Side-chain changes in a nanobody designed against YciH

The target is the stress response translation initiation inhibitor YciH.

Target sequence: MNHRLVYSTDHGDERRREGASAALETEARPSPDGIVRVSREKTGRRGKTVTVVRGLGGNLASIAADLRKRCGTGGTAKDGVIEIQGDHADRVVARLQEQGHQVKRSGG

Starting nanobody, numbered sequentially along the chain rather than by an antibody scheme: QVQLVESGGRLVQTGGSLRLSCAASGDTSSIGRFGWFRQAPGKEREFVAAIPRKLDVRYYADSVAGRFTISRDNAKNTVALQMNSLKPEDTAIYYCAAWGAGASDDEDGYWGQGTQVTVSS

A model of the two together, with the target as the first chain:
């Protein structure tokens, strides 16, 4: 690897790309700081609200099923991420904390 | 009112293995999660591993994933950290920690006094 290209090209961009790579690897597996993160997000052009859980370890399909039942709605577990239809972030946080996970709300 | 006592820290060679143990006493029924943290000289305490009491799931820092294994024995209220393929960078005081169910802040946990692990070249 050319040493000059690594340091001389868009220093911030290389650091951002390296950080993004580390973040992507973290998103594909349980959080490396032990914190499960729950956020409220909008999907598609219609802006439907979903509750997203990232960094969770264990059997995601089983946990997603429990969350779907507790929230009375649909959801998926895919690529290390659980999505629950609707705005259920507080209930999801509480349920995961009750199960013993360290959980925090993140981004919007 | 949970008391945690770590044991098993010692000097080992690079590439060696070591098992740490942590015994909890007091109001142990309130514990929802166990964890291990470590602090090297001049550095901030950092997360190593965690295990919820009621679930078979384990969390690991990137620096130890694949080399360390956290486990628990709920009947004995103990948690262990099996440390394989040890590196000099693993040298630190290792702390056992416990939190009640629903605790979200690390500062609300109970902490042991620590056990020294030293990995020589």
């Amino acid at each position: 690897m050319n040493h000059r290209l690594v340091y001389s090209t868009d220093h911030g961009d290389e650091r951002r790309r390296e950080g993004a790579s580390a973040a992507l690897e973290t998103e594909a597996r349980p959080s490396p700081d032990g914190i499960v993160r729950v956020s409220r997000e909008k999907t598609g052009r219609r802006g439907k609200t979903v509750t997203v859980v990232r960094g969770l370890g264990g059997n995601l399909a089983s946990i997603a099923a429990d969350l779907r039942k507790r929230c009375g709605t649909g959801g998926t577990a895919k690529d290390g991420v659980i999505e629950i239809q609707g705005d259920h972030a507080d209930r999801v946080v509480a349920r995961l904390q009750e199960q013993g996970h360290q959980v925090k709300r993140s981004g919007g | 009112q949970v008391q945690l006592v770590e044991s098993g820290g010692r000097l080992v060679q690079t590439g060696g293995s070591l098992r740490l143990s942590c015994a909890a006493s007091g109001d142990t029924s309130s514990i929802g999660r166990f964890g291990w943290f470590r602090q090297a000289p001049g550095k901030e305490r950092e997360f190593v591993a965690a295990i919820p009491r009621k679930l078979d799931v384990r969390y690991y820092a990137d620096s130890v994933a694949g080399r360390f294994t956290i486990s628990r024995d709920n009947a004995k209220n103990t948690v262990a950290l099996q440390m394989n393929s040890l590196k000099p960078e693993d040298t630190a005081i290792y702390y056992c920690a416990a939190w009640g169910a629903g605790a979200s802040d690390d500062e609300d946990g109970y902490w042991g006094q620590g056990t020294q692990v030293t990995v020589s070249s």

All structures and effects described here are computed, and none has been confirmed by experiment.

1. The starting nanobody is the first template, the design on which a variant is built and against which it is judged. The change is R33L, in CDR1, where the arginine lies against target Q102. Computed binding goes down sharply. The variant has no reliable placement on the target, so its contacts cannot be read. Leucine is shorter than arginine and has neither its charge nor its hydrogen-bond donors, which may matter beside a polar target loop. The template keeps R33.

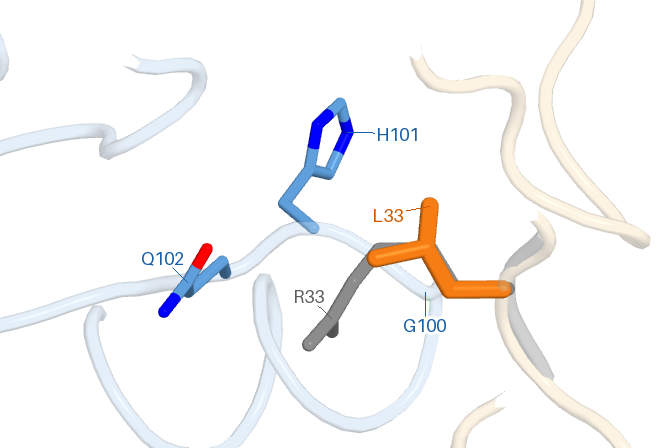
Binder change R33L, overlaid on the template's pose near target G100, H101 and Q102, with the old side chain in gray, the new one in orange and target residues in blue. Here and below, any dashes link polar atoms that lie close in one sampled model; some don't hold up in repeat predictions, and the text doesn't count them.

2. V57S alters a CDR2 valine that rests on the target loop residues G57 and G58. Predicted affinity decreases steeply, and the complex no longer has a well-defined arrangement. Glycines leave the backbone exposed as a surface that a branched hydrocarbon can cover. Serine is probably too small and too polar to do this, and it is not retained.

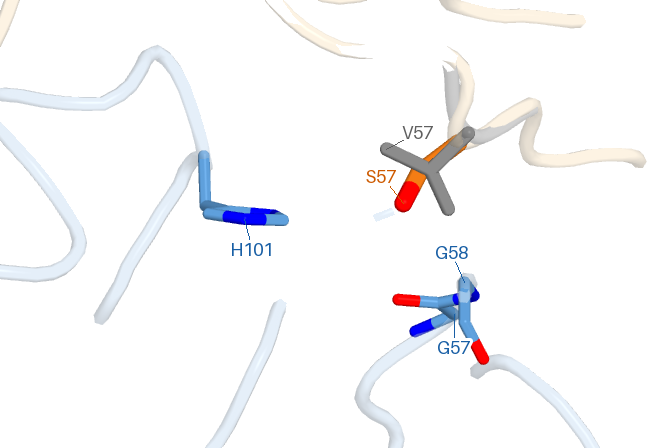
Binder change V57S, overlaid on the template's pose near target G57, G58 and H101.

3. This variant combines P52N and V57T in CDR2 with A101V in CDR3. In the template, P52 sits against target G100, V57 covers target G57 and G58, and A101 only grazes target Q97 and E98. The combination is predicted to impair binding severely and yields no trustworthy pose. Both CDR2 changes put polar groups where nonpolar side chains meet the target, a plausible cost, although the effects of the three changes cannot be separated. All are discarded.

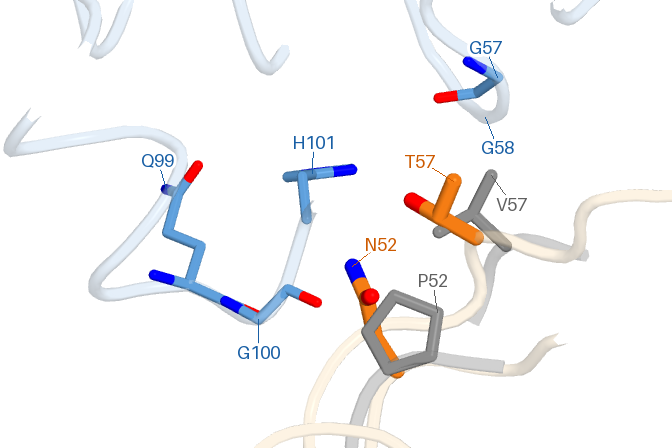
Binder changes V57T and P52N, overlaid on the template's pose near target G57, G58, Q99, G100 and H101.

4. G32A adds a methyl group to a CDR1 position at the fringe of target G100. Computed binding goes up. The alanine is just as lightly engaged with G100, while elsewhere binder D105 forms a salt bridge with target K104. The local contact does not explain the gain; replacing a flexible glycine may steady the loop that carries binder R33. This variant becomes the template.

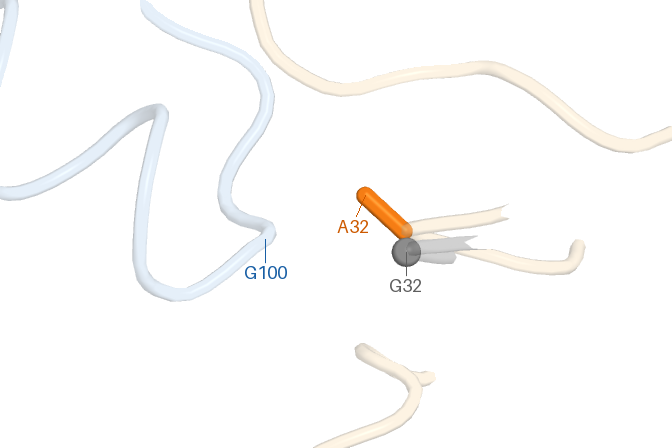
Binder change G32A beside target G100.

5. In CDR3, A101P replaces an alanine that brushes target Q97. Predicted affinity is essentially unchanged. The proline makes only glancing contact with target Q97 and E98. This peripheral position appears to accept a more rigid backbone without profiting from it, and the template keeps its alanine.

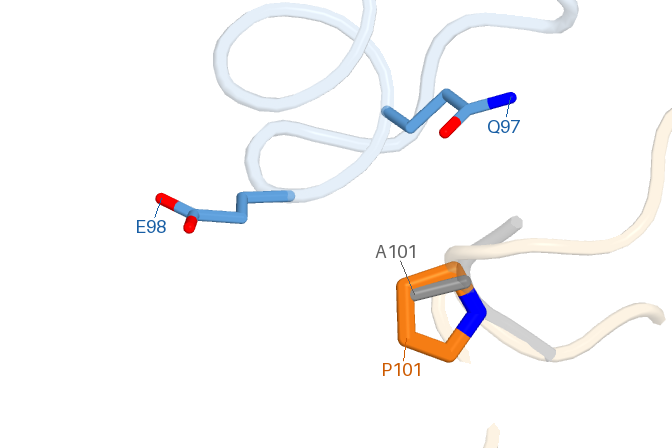
Binder change A101P beside target Q97 and E98.

6. L55M in CDR2 is made together with S104K and D106I in CDR3. Binder L55 leans on target Q99 and H101, while the backbone of binder S104 and the side chain of D106 hydrogen-bond to target Q102. The set is expected to enhance affinity. M55 stays on Q99 and exchanges H101 for target I63, whereas the new lysine and isoleucine merely skim Q102. Binder R33 gains a hydrogen bond to the backbone of target G100, and the salt bridge from binder D105 to target K104 disappears. The lost CDR3 polar contacts thus seem dispensable. Methionine's reach toward a hydrophobic partner may help, but this variant alone cannot assign the credit. All three changes enter the template.

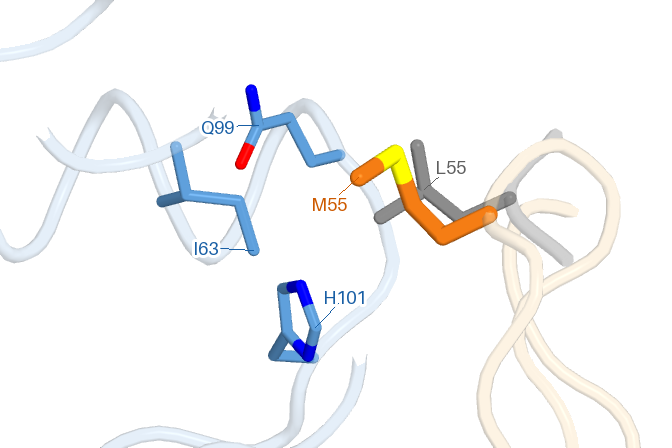
Binder change L55M among target I63, Q99 and H101.

7. R33T is made in a template whose arginine now hydrogen-bonds to the backbone of target G100 and H101 and lies against G100 and Q102. Computed binding falls a long way, leaving no dependable pose. Threonine is polar, yet it fails as leucine does in variant 1. The likely requirement is a long side chain that can carry hydrogen-bond donors to the target's backbone carbonyls. R33 stays.

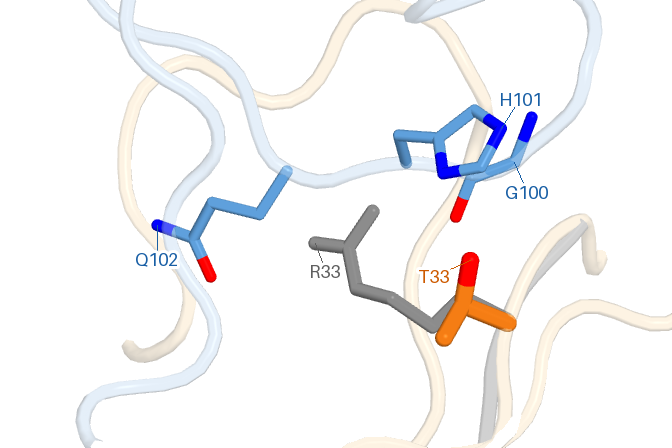
Binder change R33T, overlaid on the template's pose near target G100, H101 and Q102.

8. D56E in CDR2 accompanies D105M and I106P in CDR3. All three original residues are marginal, with D56 near target G58 and the other two near target Q102. Together the changes are expected to reduce affinity. E56 remains marginal, P106 has no lasting contact, and M105 settles against Q102 and hydrogen-bonds to it through its own backbone. Binder Y59 adds contact with target G57 and H101, but binder R33 loses its hydrogen bonds to the backbone of target G100 and H101. That loss may outweigh the gains, though no single change can be blamed. The template is unaltered.

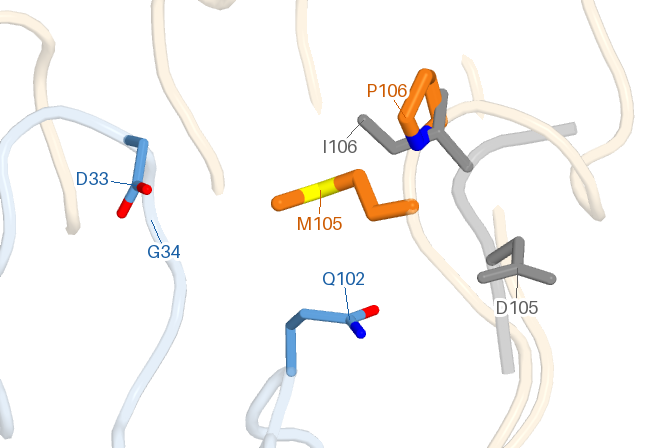
Binder changes D105M and I106P, with the template overlaid on the variant's pose, near target D33, G34 and Q102.

9. M55Q exchanges the CDR2 methionine, which touches target I63 and Q99, for a side chain of similar length. Predicted affinity decreases. The glutamine keeps Q99 but loses I63. Length alone is apparently insufficient, since an amide is a poorer partner than a thioether for the hydrocarbon of isoleucine. Methionine is retained.

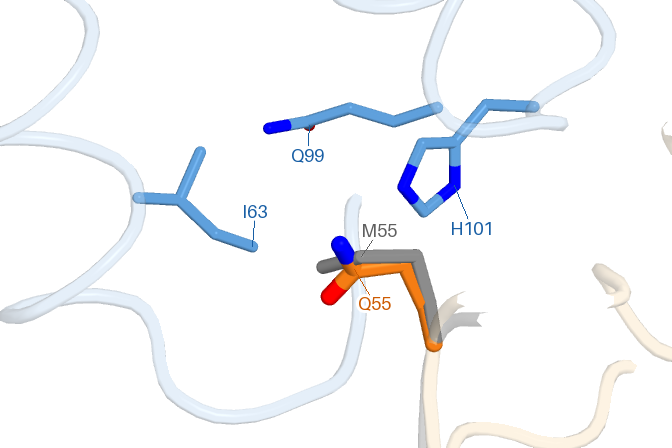
Binder change M55Q, with the template overlaid on the variant's pose, among target I63, Q99 and H101.

10. The next variant carries V57Y and R58S in CDR2 and I106Q in CDR3. Binder V57 covers target G57 and G58, while R58 and I106 have only slight contact with target P30 and Q102, respectively. Computed binding goes down drastically, and the nanobody's position becomes uncertain. A tyrosine may be too bulky for the valine's place, which is the most engaged of the three, but the other changes could contribute. None is carried forward.

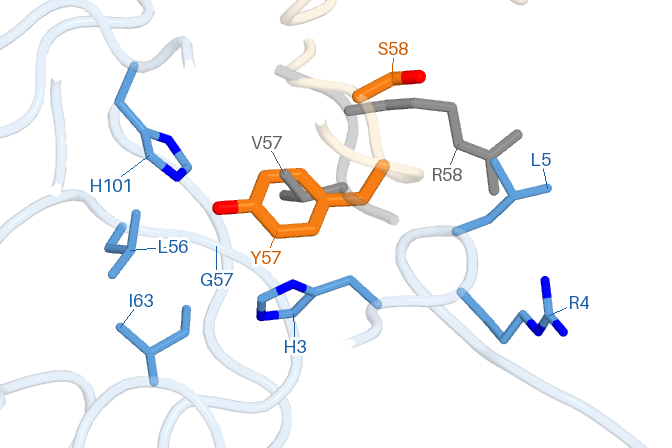
Binder changes V57Y and R58S, shown with target H3, R4, L5, L56, G57, I63 and H101.

11. Y59R replaces a CDR2 tyrosine that lies against target P30, G34 and V36 and hydrogen-bonds to target H101. The change is predicted to impair binding greatly. The nanobody adopts a different pose, with the arginine along target Q99, G100 and H101 and hydrogen-bonded to the Q99 backbone. These contacts evidently do not compensate. A flexible, charged chain is probably a poor substitute for a flat ring on the proline and valine surface, and the template keeps Y59.

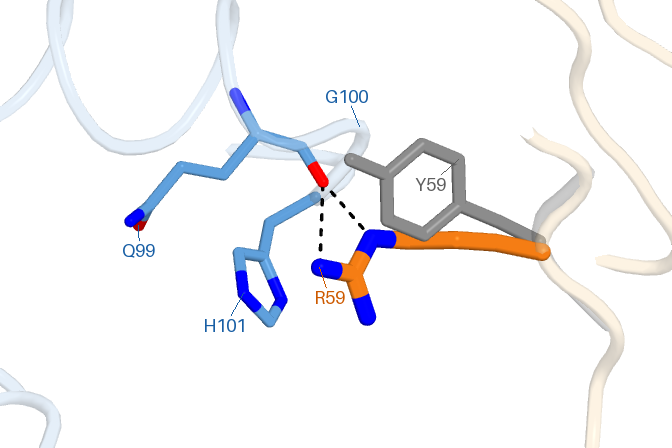
Binder change Y59R, with the template overlaid on the variant's pose, near target Q99, G100 and H101.

12. A32L enlarges the CDR1 alanine that lightly touches target G100. Computed binding stays about level. Leucine extends toward target Q97 and E98 as well as G100, without sitting firmly on any of them. Taken with variant 4, this suggests that the benefit lies in replacing glycine and that further bulk adds little. A32 remains.

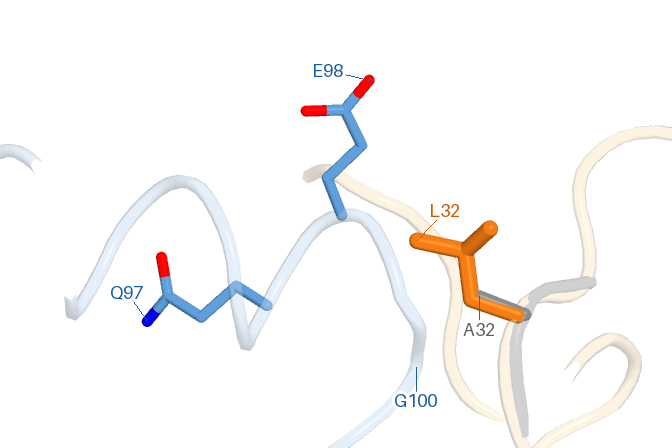
Binder change A32L, with the template overlaid on the variant's pose, near target Q97, E98 and G100.

13. M55L restores the starting residue in place of the methionine that contacts target I63 and Q99. Predicted affinity decreases. Leucine returns to target Q99 and H101 and does not engage I63. Because this reversal isolates one change from variant 6, it supports a contribution from methionine itself. Along with variant 9, it suggests that the position needs both reach and nonpolar character. The template keeps M55.

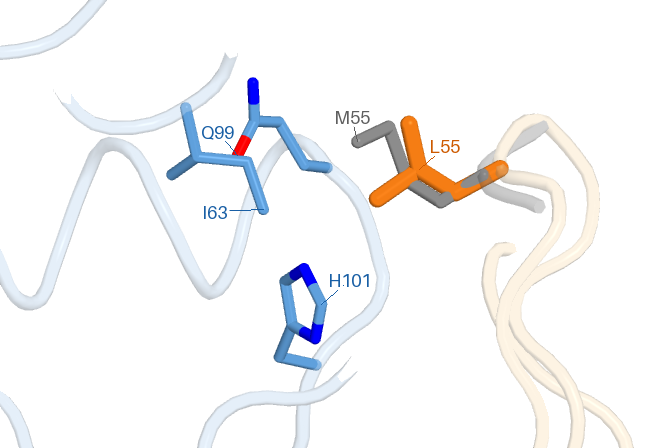
Binder change M55L among target I63, Q99 and H101.

14. In CDR2, P52L replaces the proline resting on target G100. The change is predicted to improve binding. Leucine contacts both G100 and target H101, and binder Y59 gains contact with target G57. The longer nonpolar side chain probably covers more of the target loop, and removing proline's backbone constraint may also let CDR2 settle. L52 joins the template.

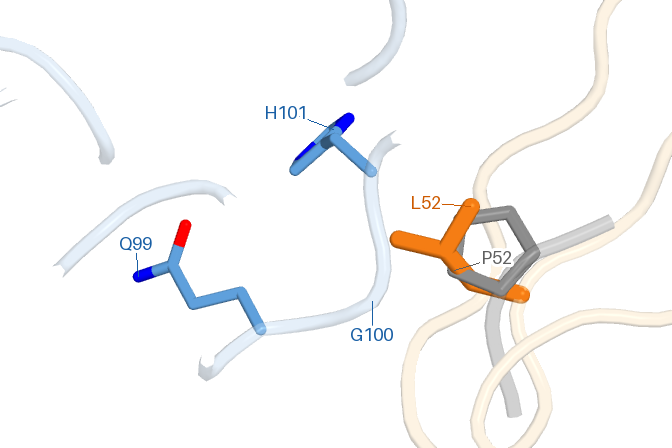
Binder change P52L beside target Q99, G100 and H101.

15. Y59F removes only the hydroxyl from the binder's tyrosine, which touches target P30, G34, V36 and G57 and hydrogen-bonds to H101 and the G57 backbone. Computed binding goes down by a wide margin. The pose shifts, and phenylalanine retains only P30 and G57, without the hydrogen bonds. Binder R33 loses its bond to the target H101 backbone, and binder V57 leaves target G58. A salt bridge from binder D62 to target R29 appears but does not offset the damage. The hydroxyl seems to hold the ring, and with it the neighboring contacts, in register. Y59 is kept.

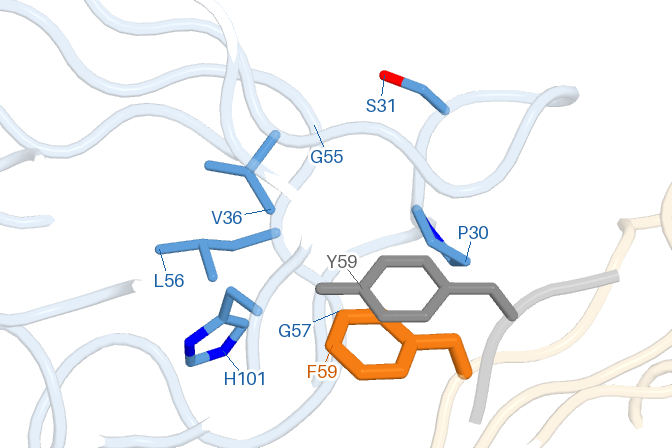
Binder change Y59F among target P30, S31, V36, G55, L56, G57 and H101.

16. K104T alters a CDR3 lysine that has no persistent contact with the target in the current template. No appreciable effect on affinity is predicted. Threonine is equally detached, so the charge and length of this side chain appear to matter little. The lysine is left in place.

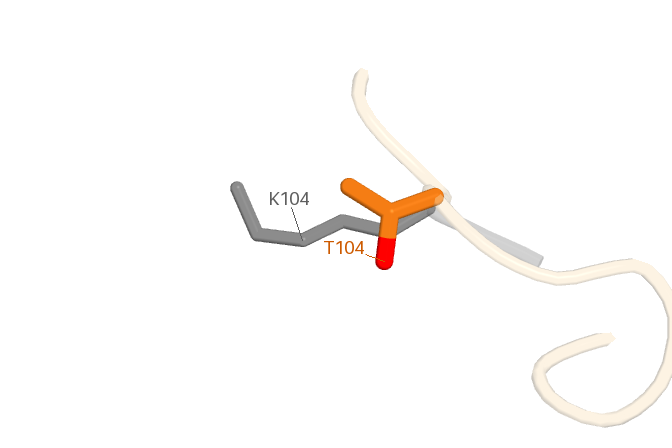
Binder change K104T, with the template overlaid on the variant's pose and no target residue near enough to be drawn.

17. V57I lengthens the binder's valine on target G57 and G58 by one carbon. Predicted affinity holds roughly steady. Isoleucine preserves both contacts and also reaches target H101, with no clear benefit. In contrast to serine, it keeps the branched, nonpolar character that this site seems to need. The template retains V57.

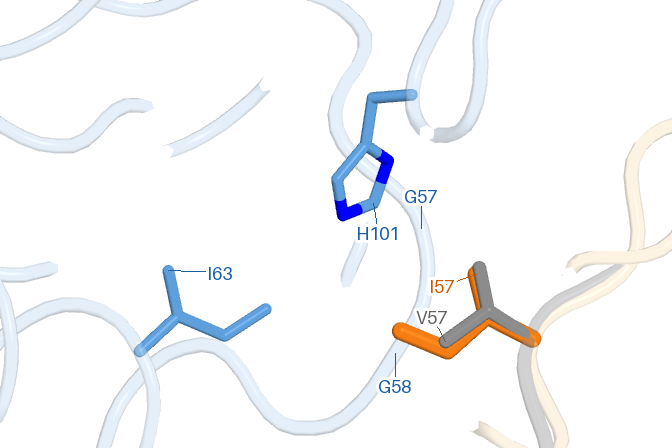
Binder change V57I among target G57, G58, I63 and H101.

The best design overall is variant 14, which differs from the start by G32A, P52L, L55M, S104K and D106I. Its predicted binding is much stronger than that of the starting nanobody, and its interface is modelled with confidence.

Final sequence: QVQLVESGGRLVQTGGSLRLSCAASGDTSSIARFGWFRQAPGKEREFVAAILRKMDVRYYADSVAGRFTISRDNAKNTVALQMNSLKPEDTAIYYCAAWGAGAKDIEDGYWGQGTQVTVSS

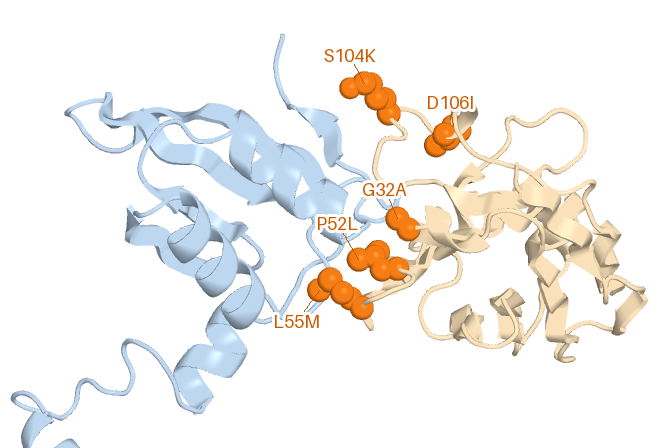
The whole final complex, with the target in pale blue, the binder in pale orange and the side chains that differ from the start as orange spheres.

The predictions favor a binder that spans three stretches of YciH: P30 to V36, the G57–G58 loop, and Q99 to Q102. These present glycines, prolines and exposed backbone, and they appear to reward close nonpolar contact secured by well-placed hydrogen bonds. Binder Y59 links all three, and it seems to need both its ring, against target P30, G34, V36 and G57, and its hydroxyl, for bonds to H101 and the G57 backbone. Binder R33 supplies long-reaching donors for the backbone of target G100 and H101.

Around these two residues, the models prefer nonpolar side chains in CDR2: leucine at 52 on target G100 and H101, valine or isoleucine at 57 on target G57 and G58, and methionine at 55 on target Q99. The methionine also reaches target I63 in earlier templates, though that contact is not evident in the final model. Framework F47 lies on target P32, D33 and G34, and framework D62 on P32, but neither is varied. At binder position 32, alanine is preferred to glycine and leucine does about as well, while positions 101 and 104 tolerate the single changes tried.

The predictions argue against shortening binder R33, replacing Y59 even with phenylalanine, and putting polar residues at 55 or 57. Bulk at 57 is also suspect, although it is tried only in combination. New salt bridges or CDR3 contacts appear to be a poor exchange for the hydrogen bonds of R33 and Y59.